The site on this Enterobacteriaceae ankyrin repeat domain-containing protein consists mostly of loops, where aromatic and aliphatic side chains lie among charged and polar groups. A binder must cover the nonpolar patches without stranding the polar groups away from water. Every structure and binding outcome below is computed, and none has been measured.

Target sequence: MTPANDVLSKQISELAYKGQWEPLLNVLENYPSFINAASEKGYTPLHQAAWHGAKRPVIGKLLRMGADKTLATYNKLQTPLDIALEKNR

Starting nanobody: QVQLQESGGGLVQPGGSLRLSCAASGSILIILKMGWYRQAPGKQREPVAISDPNGDTFYAEPVKGRFTISRDNAQNKVYLQMNSLKPEDTAVYYCWLLARGVVPPSWGQGTQVTVSS

Modelled complex:
């Protein structure tokens, strides 16, 4: 177990939760393997982008960096698209 | 760092049953979630079932009531009991695992399930 990975995953999840796309993308550019890092409930950056209704350049960048649009949240098994549809995004 | 090995796939007639198994190996780790995704020909991979270490289970709508996920925490195994199989369940089934401090989550290589008359 690597405590540094836990700290970075929490930082990424918090930035995405807050919709802070520029700082999020900067961190992910430096740590690209964390593109699909998820919160405790299973929200990846792409899930949060769908929830916030992030603009197309943000969505496109996440996808180009390897965001996996097929991942489900842990309890409701929602993909990012499922969240966007639920929120009329 | 973590290896996943699936087994139990095969060919079965509609209405039949299969039991998939997945064993995790590698470094000593704390496993947070285990589960199954599937990908049918020409379709996007989709979630099937997720189990957490507390024994809570979550299922996609198309499989509720027919599939049961279970896990053996002592052996780091997860199972998918698939009953009342239908042709639309035909897919490659992937084991998926989330471990604390491991990024990205781990995927198995997949096991083929074919349901046909």
């Amino acid at each position: 177990m690597t405590p540094a990975n836990d700290v970075l995953s929490k930082q990424i999840s918090e930035l995405a939760y807050k919709g802070q796309w520029e700082p999020l993308l900067n961190v992910l550019e430096n740590y690209p393997s964390f593109i699909n890092a998820a919160s405790e409930k299973g929200y990846t950056p792409l899930h949060q982008a769908a929830w916030h209704g992030a603009k197309r350049p943000v969505i496109g960048k996440l996808l180009r960096m390897g965001a996996d649009k097929t991942l489900a949240t842990y309890n409701k098994l929602q993909t990012p698209l499922d969240i966007a549809l639920e929120k009329n995004r | 760092q973590v290896q996943l090995q699936e087994s139990g796939g095969g060919l079965v007639q509609p209405g039949g049953s299969l039991r998939l198994s997945c064993a995790a190996s590698g470094s000593i780790l704390i496993i947070l979630k285990m589960g199954w995704y599937r990908q049918a020909p020409g379709k996007q991979r989709e979630p099937v079932a997720i189990s957490d270490p507390n024994g809570d289970t979550f299922y996609a709508e198309p499989v509720k009531g027919r599939f049961t996920i279970s896990r053996d925490n002592a052996q780091n195994k997860v199972y998918l009991q698939m009953n009342s199989l239908k042709p639309e369940d035909t897919a490659v089934y992937y084991c998926w695992l989330l471990a604390r401090g491991v990024v990205p989550p781990s995927w198995g290589q997949g096991t083929q399930v074919t349901v046909s008359s």

Numbering is sequential along each chain, not by an antibody scheme, and all mutations are in the binder.

At the start, binder Lys33 (CDR1), Ile50 and Phe58 (CDR2), and Trp96 and Leu98 (CDR3) surround target Tyr74. Framework Tyr37, Pro47 and Trp107 cover target Leu71, Ala72 and Leu77, while Arg45 forms a salt bridge with target Asp68. In CDR3, the Gly101 backbone hydrogen-bonds to target Thr2, Asn5 and Asp6, and Val103 rests on target Phe34. Each trial is compared with the incumbent, the best design so far.

## Trial 1: positions 58, 59 and 103

Together, p.Phe58Tyr, p.Tyr59Trp and p.Val103Asp are predicted to be severely damaging. Originally, Phe58 lies against target Tyr74, Asn75 and Leu77, and Tyr59 grazes Leu77. The variant cannot be placed reliably, so its contacts are unknown. Extra CDR2 bulk or a charge beside target Phe34 could be responsible.

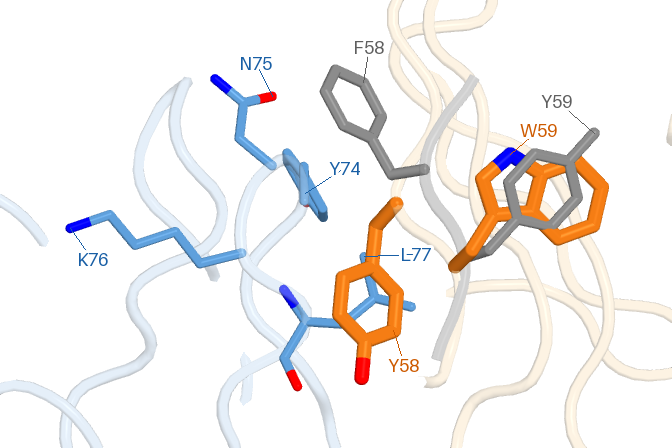
Mutations p.Phe58Tyr and p.Tyr59Trp, overlaid on the earlier pose near target Tyr74 to Leu77, with old side chains gray, new ones orange and target residues blue. Here and below, any dashes link polar atoms that lie close in one sampled model; the text goes by what most predictions agree on, which may be fewer bonds.

## Trial 2: positions 58 and 59

The pair p.Phe58Val and p.Tyr59Arg is predicted to stabilize the complex greatly and becomes the incumbent. Val58 keeps target Leu77 but gives up Tyr74 and Asn75, while Arg59, like the tyrosine, only brushes Leu77. A smaller residue 58 may let the loops settle together, although neither mutation is tested alone.

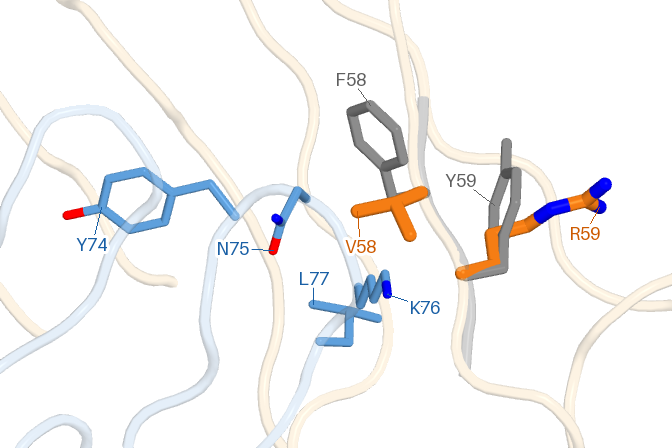
Mutations p.Phe58Val and p.Tyr59Arg beside target Tyr74 to Leu77.

## Trial 3: positions 98 and 103

With p.Leu98Glu and p.Val103Met, the nanobody is less likely to bind, by the model. Glu98 retains packing on target Tyr74 and adds a hydrogen bond to it, and Met103 reaches beyond target Phe34 to Ala37. The cost of partly burying a carboxylate may outweigh these gains.

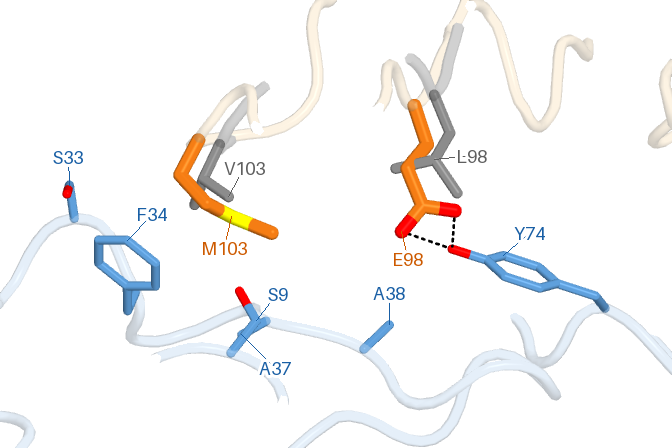
Mutations p.Leu98Glu and p.Val103Met near target Phe34, Ala37 and Tyr74.

## Trial 4: positions 96, 101 and 104

Combining p.Trp96Phe, p.Gly101Ser and p.Pro104Leu is predicted to destabilize the complex severely. The smaller Phe96 loses hold of target Tyr74, Ser101 lacks glycine's backbone hydrogen bond to target Asn5, and binder Tyr37 leaves target Leu71. These losses probably outweigh new packing of Leu104 on target Asn36 and Val103 on target Ala37.

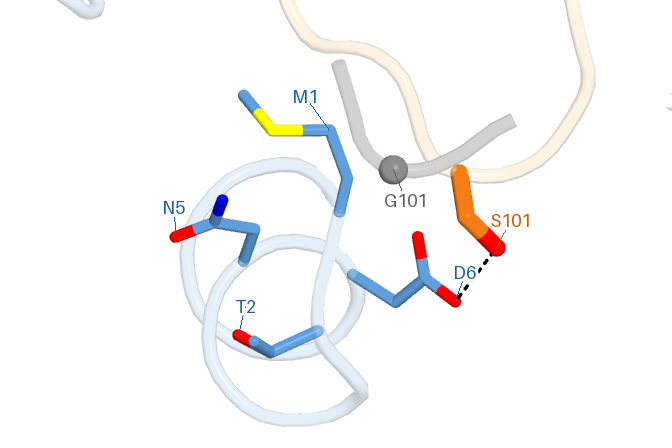
Mutation p.Gly101Ser near target Met1, Thr2, Asn5 and Asp6.

## Trial 5: positions 33 and 103

Mutations p.Lys33Ala and p.Val103Pro are predicted to be damaging. Alanine still touches target Tyr74, and Pro103 adds target Ser33 to the Phe34 contact. Binder Pro104 and Pro105 gain target Ala37 and Leu71, respectively, so the contacts do not explain the decline.

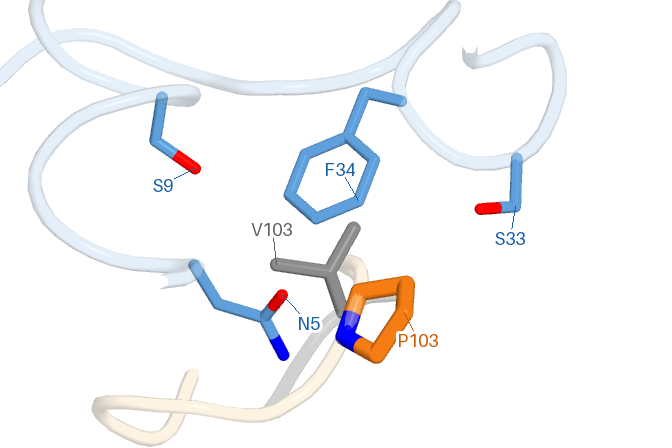
Mutation p.Val103Pro near target Ser33 and Phe34.

## Trial 6: positions 33, 58 and 100

By the model, a variant carrying p.Lys33Val, p.Val58Ile and p.Arg100Tyr is far less likely to bind. In the incumbent, residues 33 and 58 contact target Tyr74 and Leu77, respectively, and Arg100 skims target Thr2 and Asp6. No dependable complex emerges for the variant. Crowding at 58 or loss of positive charge near Asp6 is plausible.

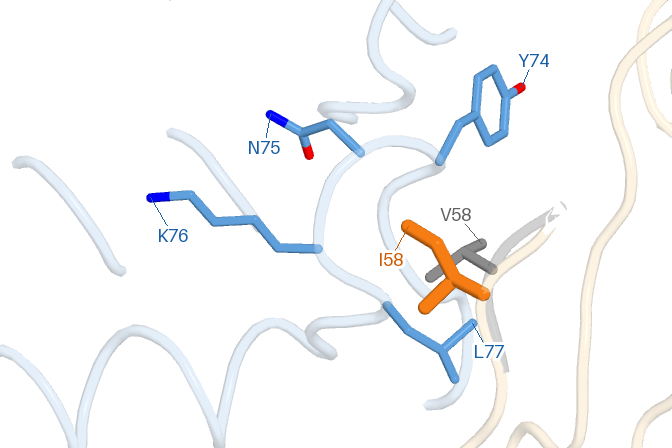
Mutation p.Val58Ile beside target Tyr74 to Leu77.

## Trial 7: position 103

Alone, p.Val103Pro is predicted to destabilize the complex. Residue 103 shifts from target Phe34 to Ser33, while binder Pro104 and Pro105 again pick up target Ala37 and Leu71. Proline therefore carries a penalty here even without Ala33, perhaps because it constrains the CDR3 backbone.

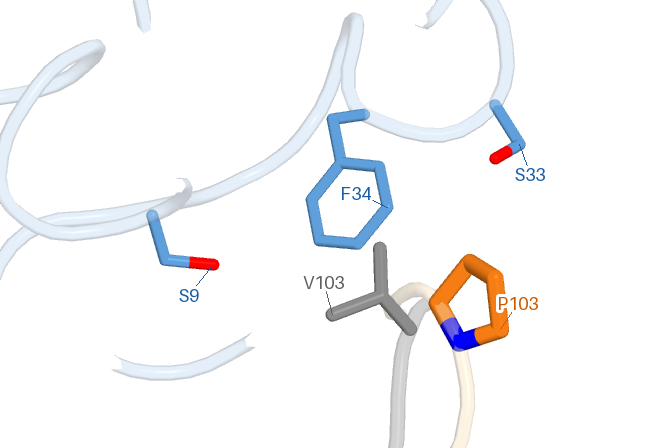
Mutation p.Val103Pro near target Ser9, Ser33 and Phe34.

## Trial 8: positions 96, 101 and 104

The set p.Trp96Tyr, p.Gly101Pro and p.Pro104Asn is predicted to be tolerated, and the incumbent stays. Tyr96 only grazes target Leu71 and Tyr74, and binder Ile50 loses Tyr74. Pro101 preserves the backbone bond to target Asn5, while Asn104 remains peripheral. A new salt bridge from binder Arg100 to target Asp6 may offset the looser packing.

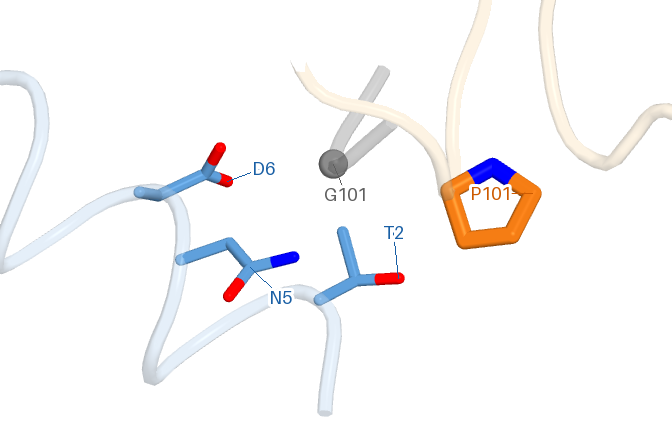
Mutation p.Gly101Pro near target Thr2, Asn5 and Asp6.

## Trial 9: position 98

The mutation p.Leu98Phe is predicted to be damaging. Phenylalanine contacts target Tyr74 just as leucine does, and binder Arg100 gains packing on target Asp6. The contacts reveal no clear cause, but a larger nonpolar side chain is evidently not enough.

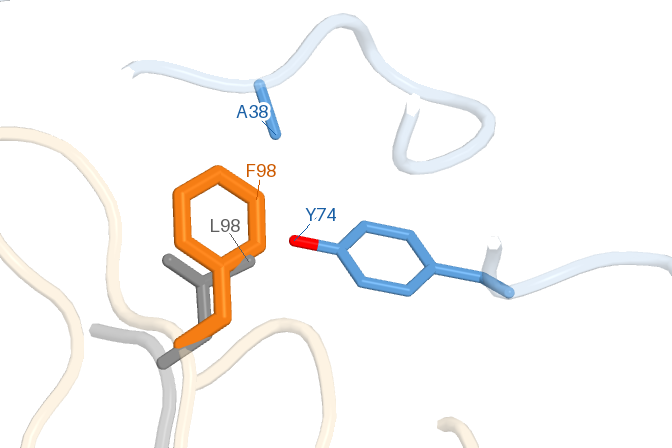
Mutation p.Leu98Phe near target Ala38 and Tyr74.

## Trial 10: positions 33, 98 and 103

With p.Lys33Thr, p.Leu98His and p.Val103Thr, the nanobody is about as likely to bind, by the model, and the incumbent is retained. Thr33 stays on target Tyr74, while His98 adds a hydrogen bond to that residue and reaches target Ala38. Thr103 keeps target Phe34, adds Ala37 and hydrogen-bonds to Ser9. Binder Leu32 and Arg100 engage target Glu40, but Gly101 loses its bond to target Asn5, which may cancel the gains.

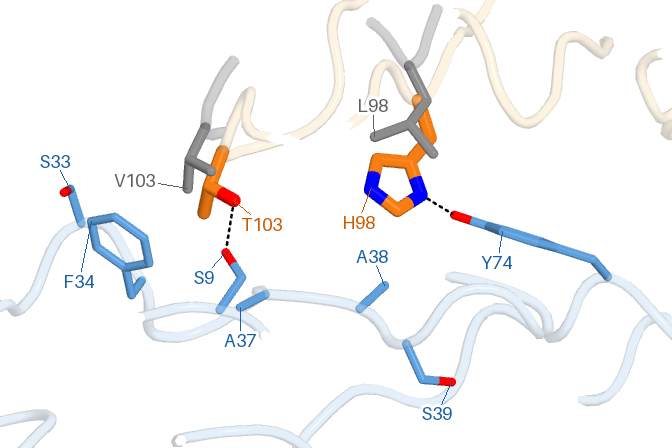
Mutations p.Leu98His and p.Val103Thr near target Ser9, Phe34, Ala38 and Tyr74.

## Trial 11: position 104

On its own, p.Pro104Thr is predicted to be tolerated and is not carried forward. Both side chains merely skim target Ser33, consistent with a position at the rim. New packing of binder Val103 on target Asn5 and Ala37 brings no net benefit.

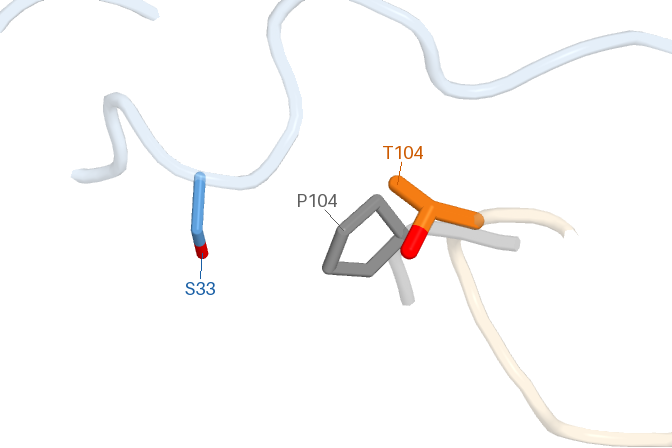
Mutation p.Pro104Thr beside target Ser33.

## Trial 12: position 103

The single mutation p.Val103Thr is predicted to destabilize the complex. Threonine still meets target Phe34 but lacks the Ser9 hydrogen bond seen in trial 10. Exchanging a methyl for a hydroxyl with no target partner probably suits this aromatic patch poorly.

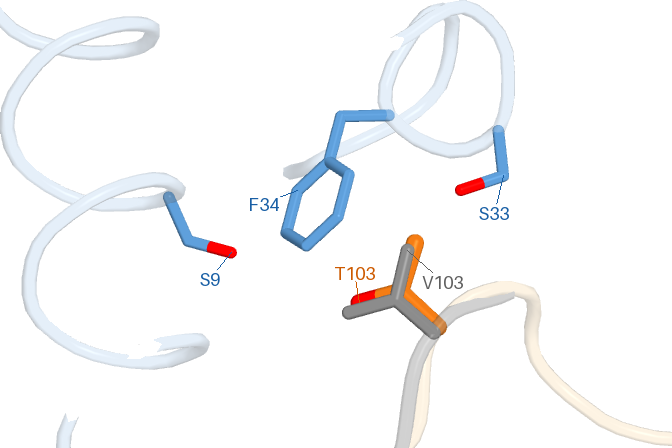
Mutation p.Val103Thr near target Ser9, Ser33 and Phe34.

## Trial 13: positions 33, 98 and 103

Together, p.Lys33Ala, p.Leu98Tyr and p.Val103Pro are predicted to be advantageous, giving a new incumbent. Residue 98 leaves target Tyr74 to lie on Ala37 and Ala38, hydrogen-bonding to the Ala38 backbone. Ala33 keeps target Tyr74, and Pro103 covers target Phe34 and Ala37. Binder Trp96 and Pro105 gain target Leu71, and Arg100 gains target Asp6.

Only Tyr98 distinguishes this variant from that of trial 5, so it earns the credit in this background. The decline with phenylalanine in trial 9 suggests that the hydroxyl matters.

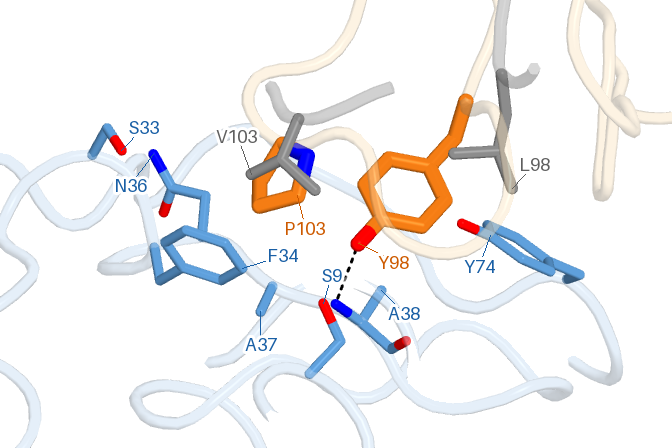
Mutations p.Leu98Tyr and p.Val103Pro near target Phe34, Ala37, Ala38 and Tyr74.

## Trial 14: position 56

In CDR2, p.Asp56Asn is predicted to be tolerated, leaving the incumbent unchanged. Neither side chain makes lasting contact with the target, which probably explains why removing the charge matters little.

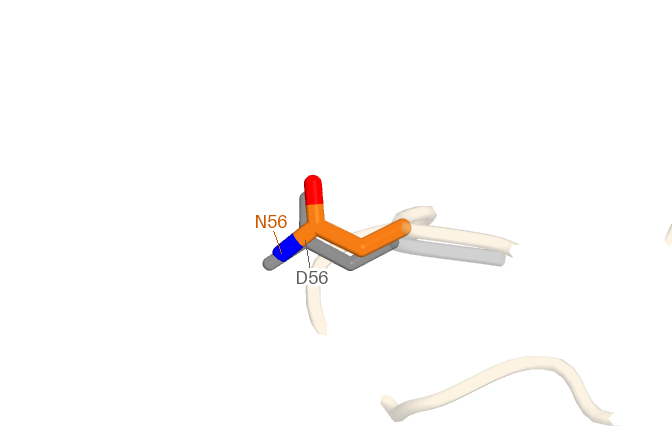
Mutation p.Asp56Asn, with no target residue close enough to draw.

## Trial 15: position 104

With p.Pro104Gly, the nanobody is more likely to bind, by the model, and this variant becomes the incumbent. Proline grazes target Ser33, glycine only brushes Ser33 and Asn36, and binder Pro103 loses target Ala37. The contacts do not account for the gain, but glycine may relieve strain between binder Pro103 and Pro105.

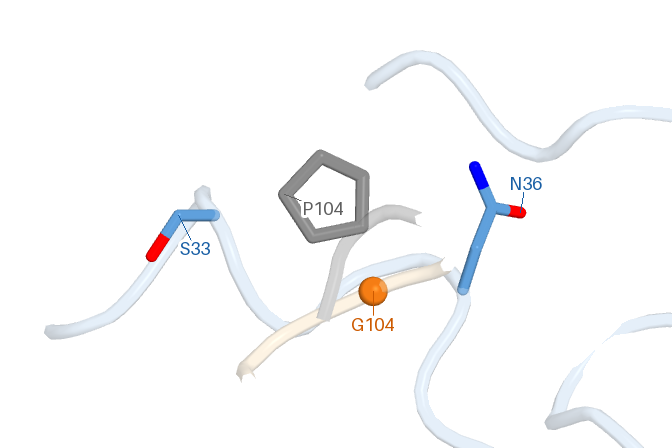
Mutation p.Pro104Gly beside target Ser33 and Asn36.

## Trial 16: positions 103 and 104

The pair p.Pro103Gly and p.Gly104Asn is predicted to be tolerated and does not displace the incumbent. Residue 103 trades packing on target Ser33 and Phe34 for a hydrogen bond between its backbone and that of Ala37. Asn104 hydrogen-bonds to target Asn36, while Gly101 loses target Asn5. The gains and losses appear to balance.

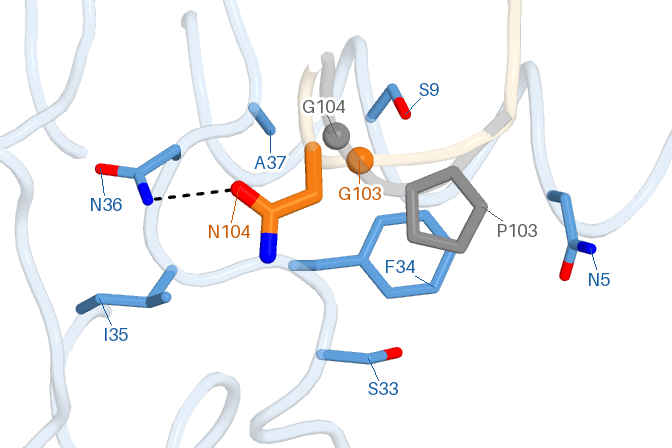
Mutations p.Pro103Gly and p.Gly104Asn near target Asn5, Phe34, Asn36 and Ala37.

## The resulting design

The best design comes from trial 15 and carries p.Lys33Ala, p.Phe58Val, p.Tyr59Arg, p.Leu98Tyr, p.Val103Pro and p.Pro104Gly. By the model, it is far more likely to bind than the starting nanobody, and its interface is predicted with confidence.

Final sequence: QVQLQESGGGLVQPGGSLRLSCAASGSILIILAMGWYRQAPGKQREPVAISDPNGDTVRAEPVKGRFTISRDNAQNKVYLQMNSLKPEDTAVYYCWLYARGVPGPSWGQGTQVTVSS

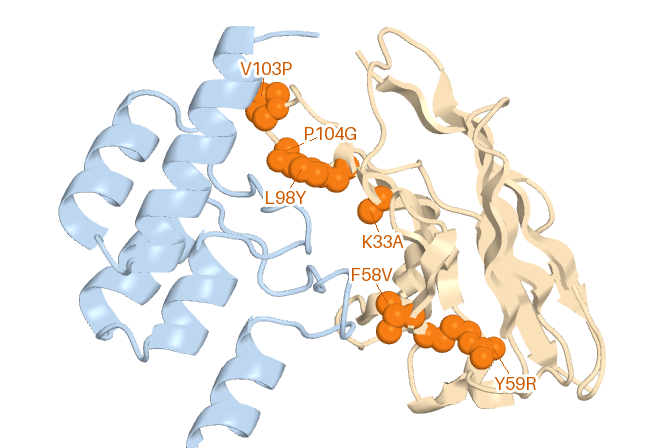
The final complex, with the target pale blue, the binder pale orange and side chains that differ from the start as orange spheres.

## What the predictions favor

The predictions favor nonpolar cover for target Leu71, Ala72, Tyr74 and Leu77, supplied by binder Ala33, Tyr37, Pro47, Ile50, Val58, Trp96, Pro105 and Trp107. Around this core, binder Arg45 pairs with target Asp68, Arg100 lies on target Asp6 and pairs with Glu40, and the Gly101 backbone bonds to target Asn5.

The favored choices are a compact valine at 58 together with Arg59, and a tyrosine at 98 that reaches the target Ala38 backbone. Position 103 is context dependent: proline suits target Phe34 when accompanied by Ala33 and Tyr98, and improves further with a flexible glycine at 104. Position 56 accepts aspartate or asparagine.

The predictions disfavor phenylalanine at 98 and either proline or threonine introduced alone at 103. Larger residues at 58, acids at 98 or 103, Phe96, Ser101 and Tyr100 also warrant caution, although each is tried only alongside other mutations.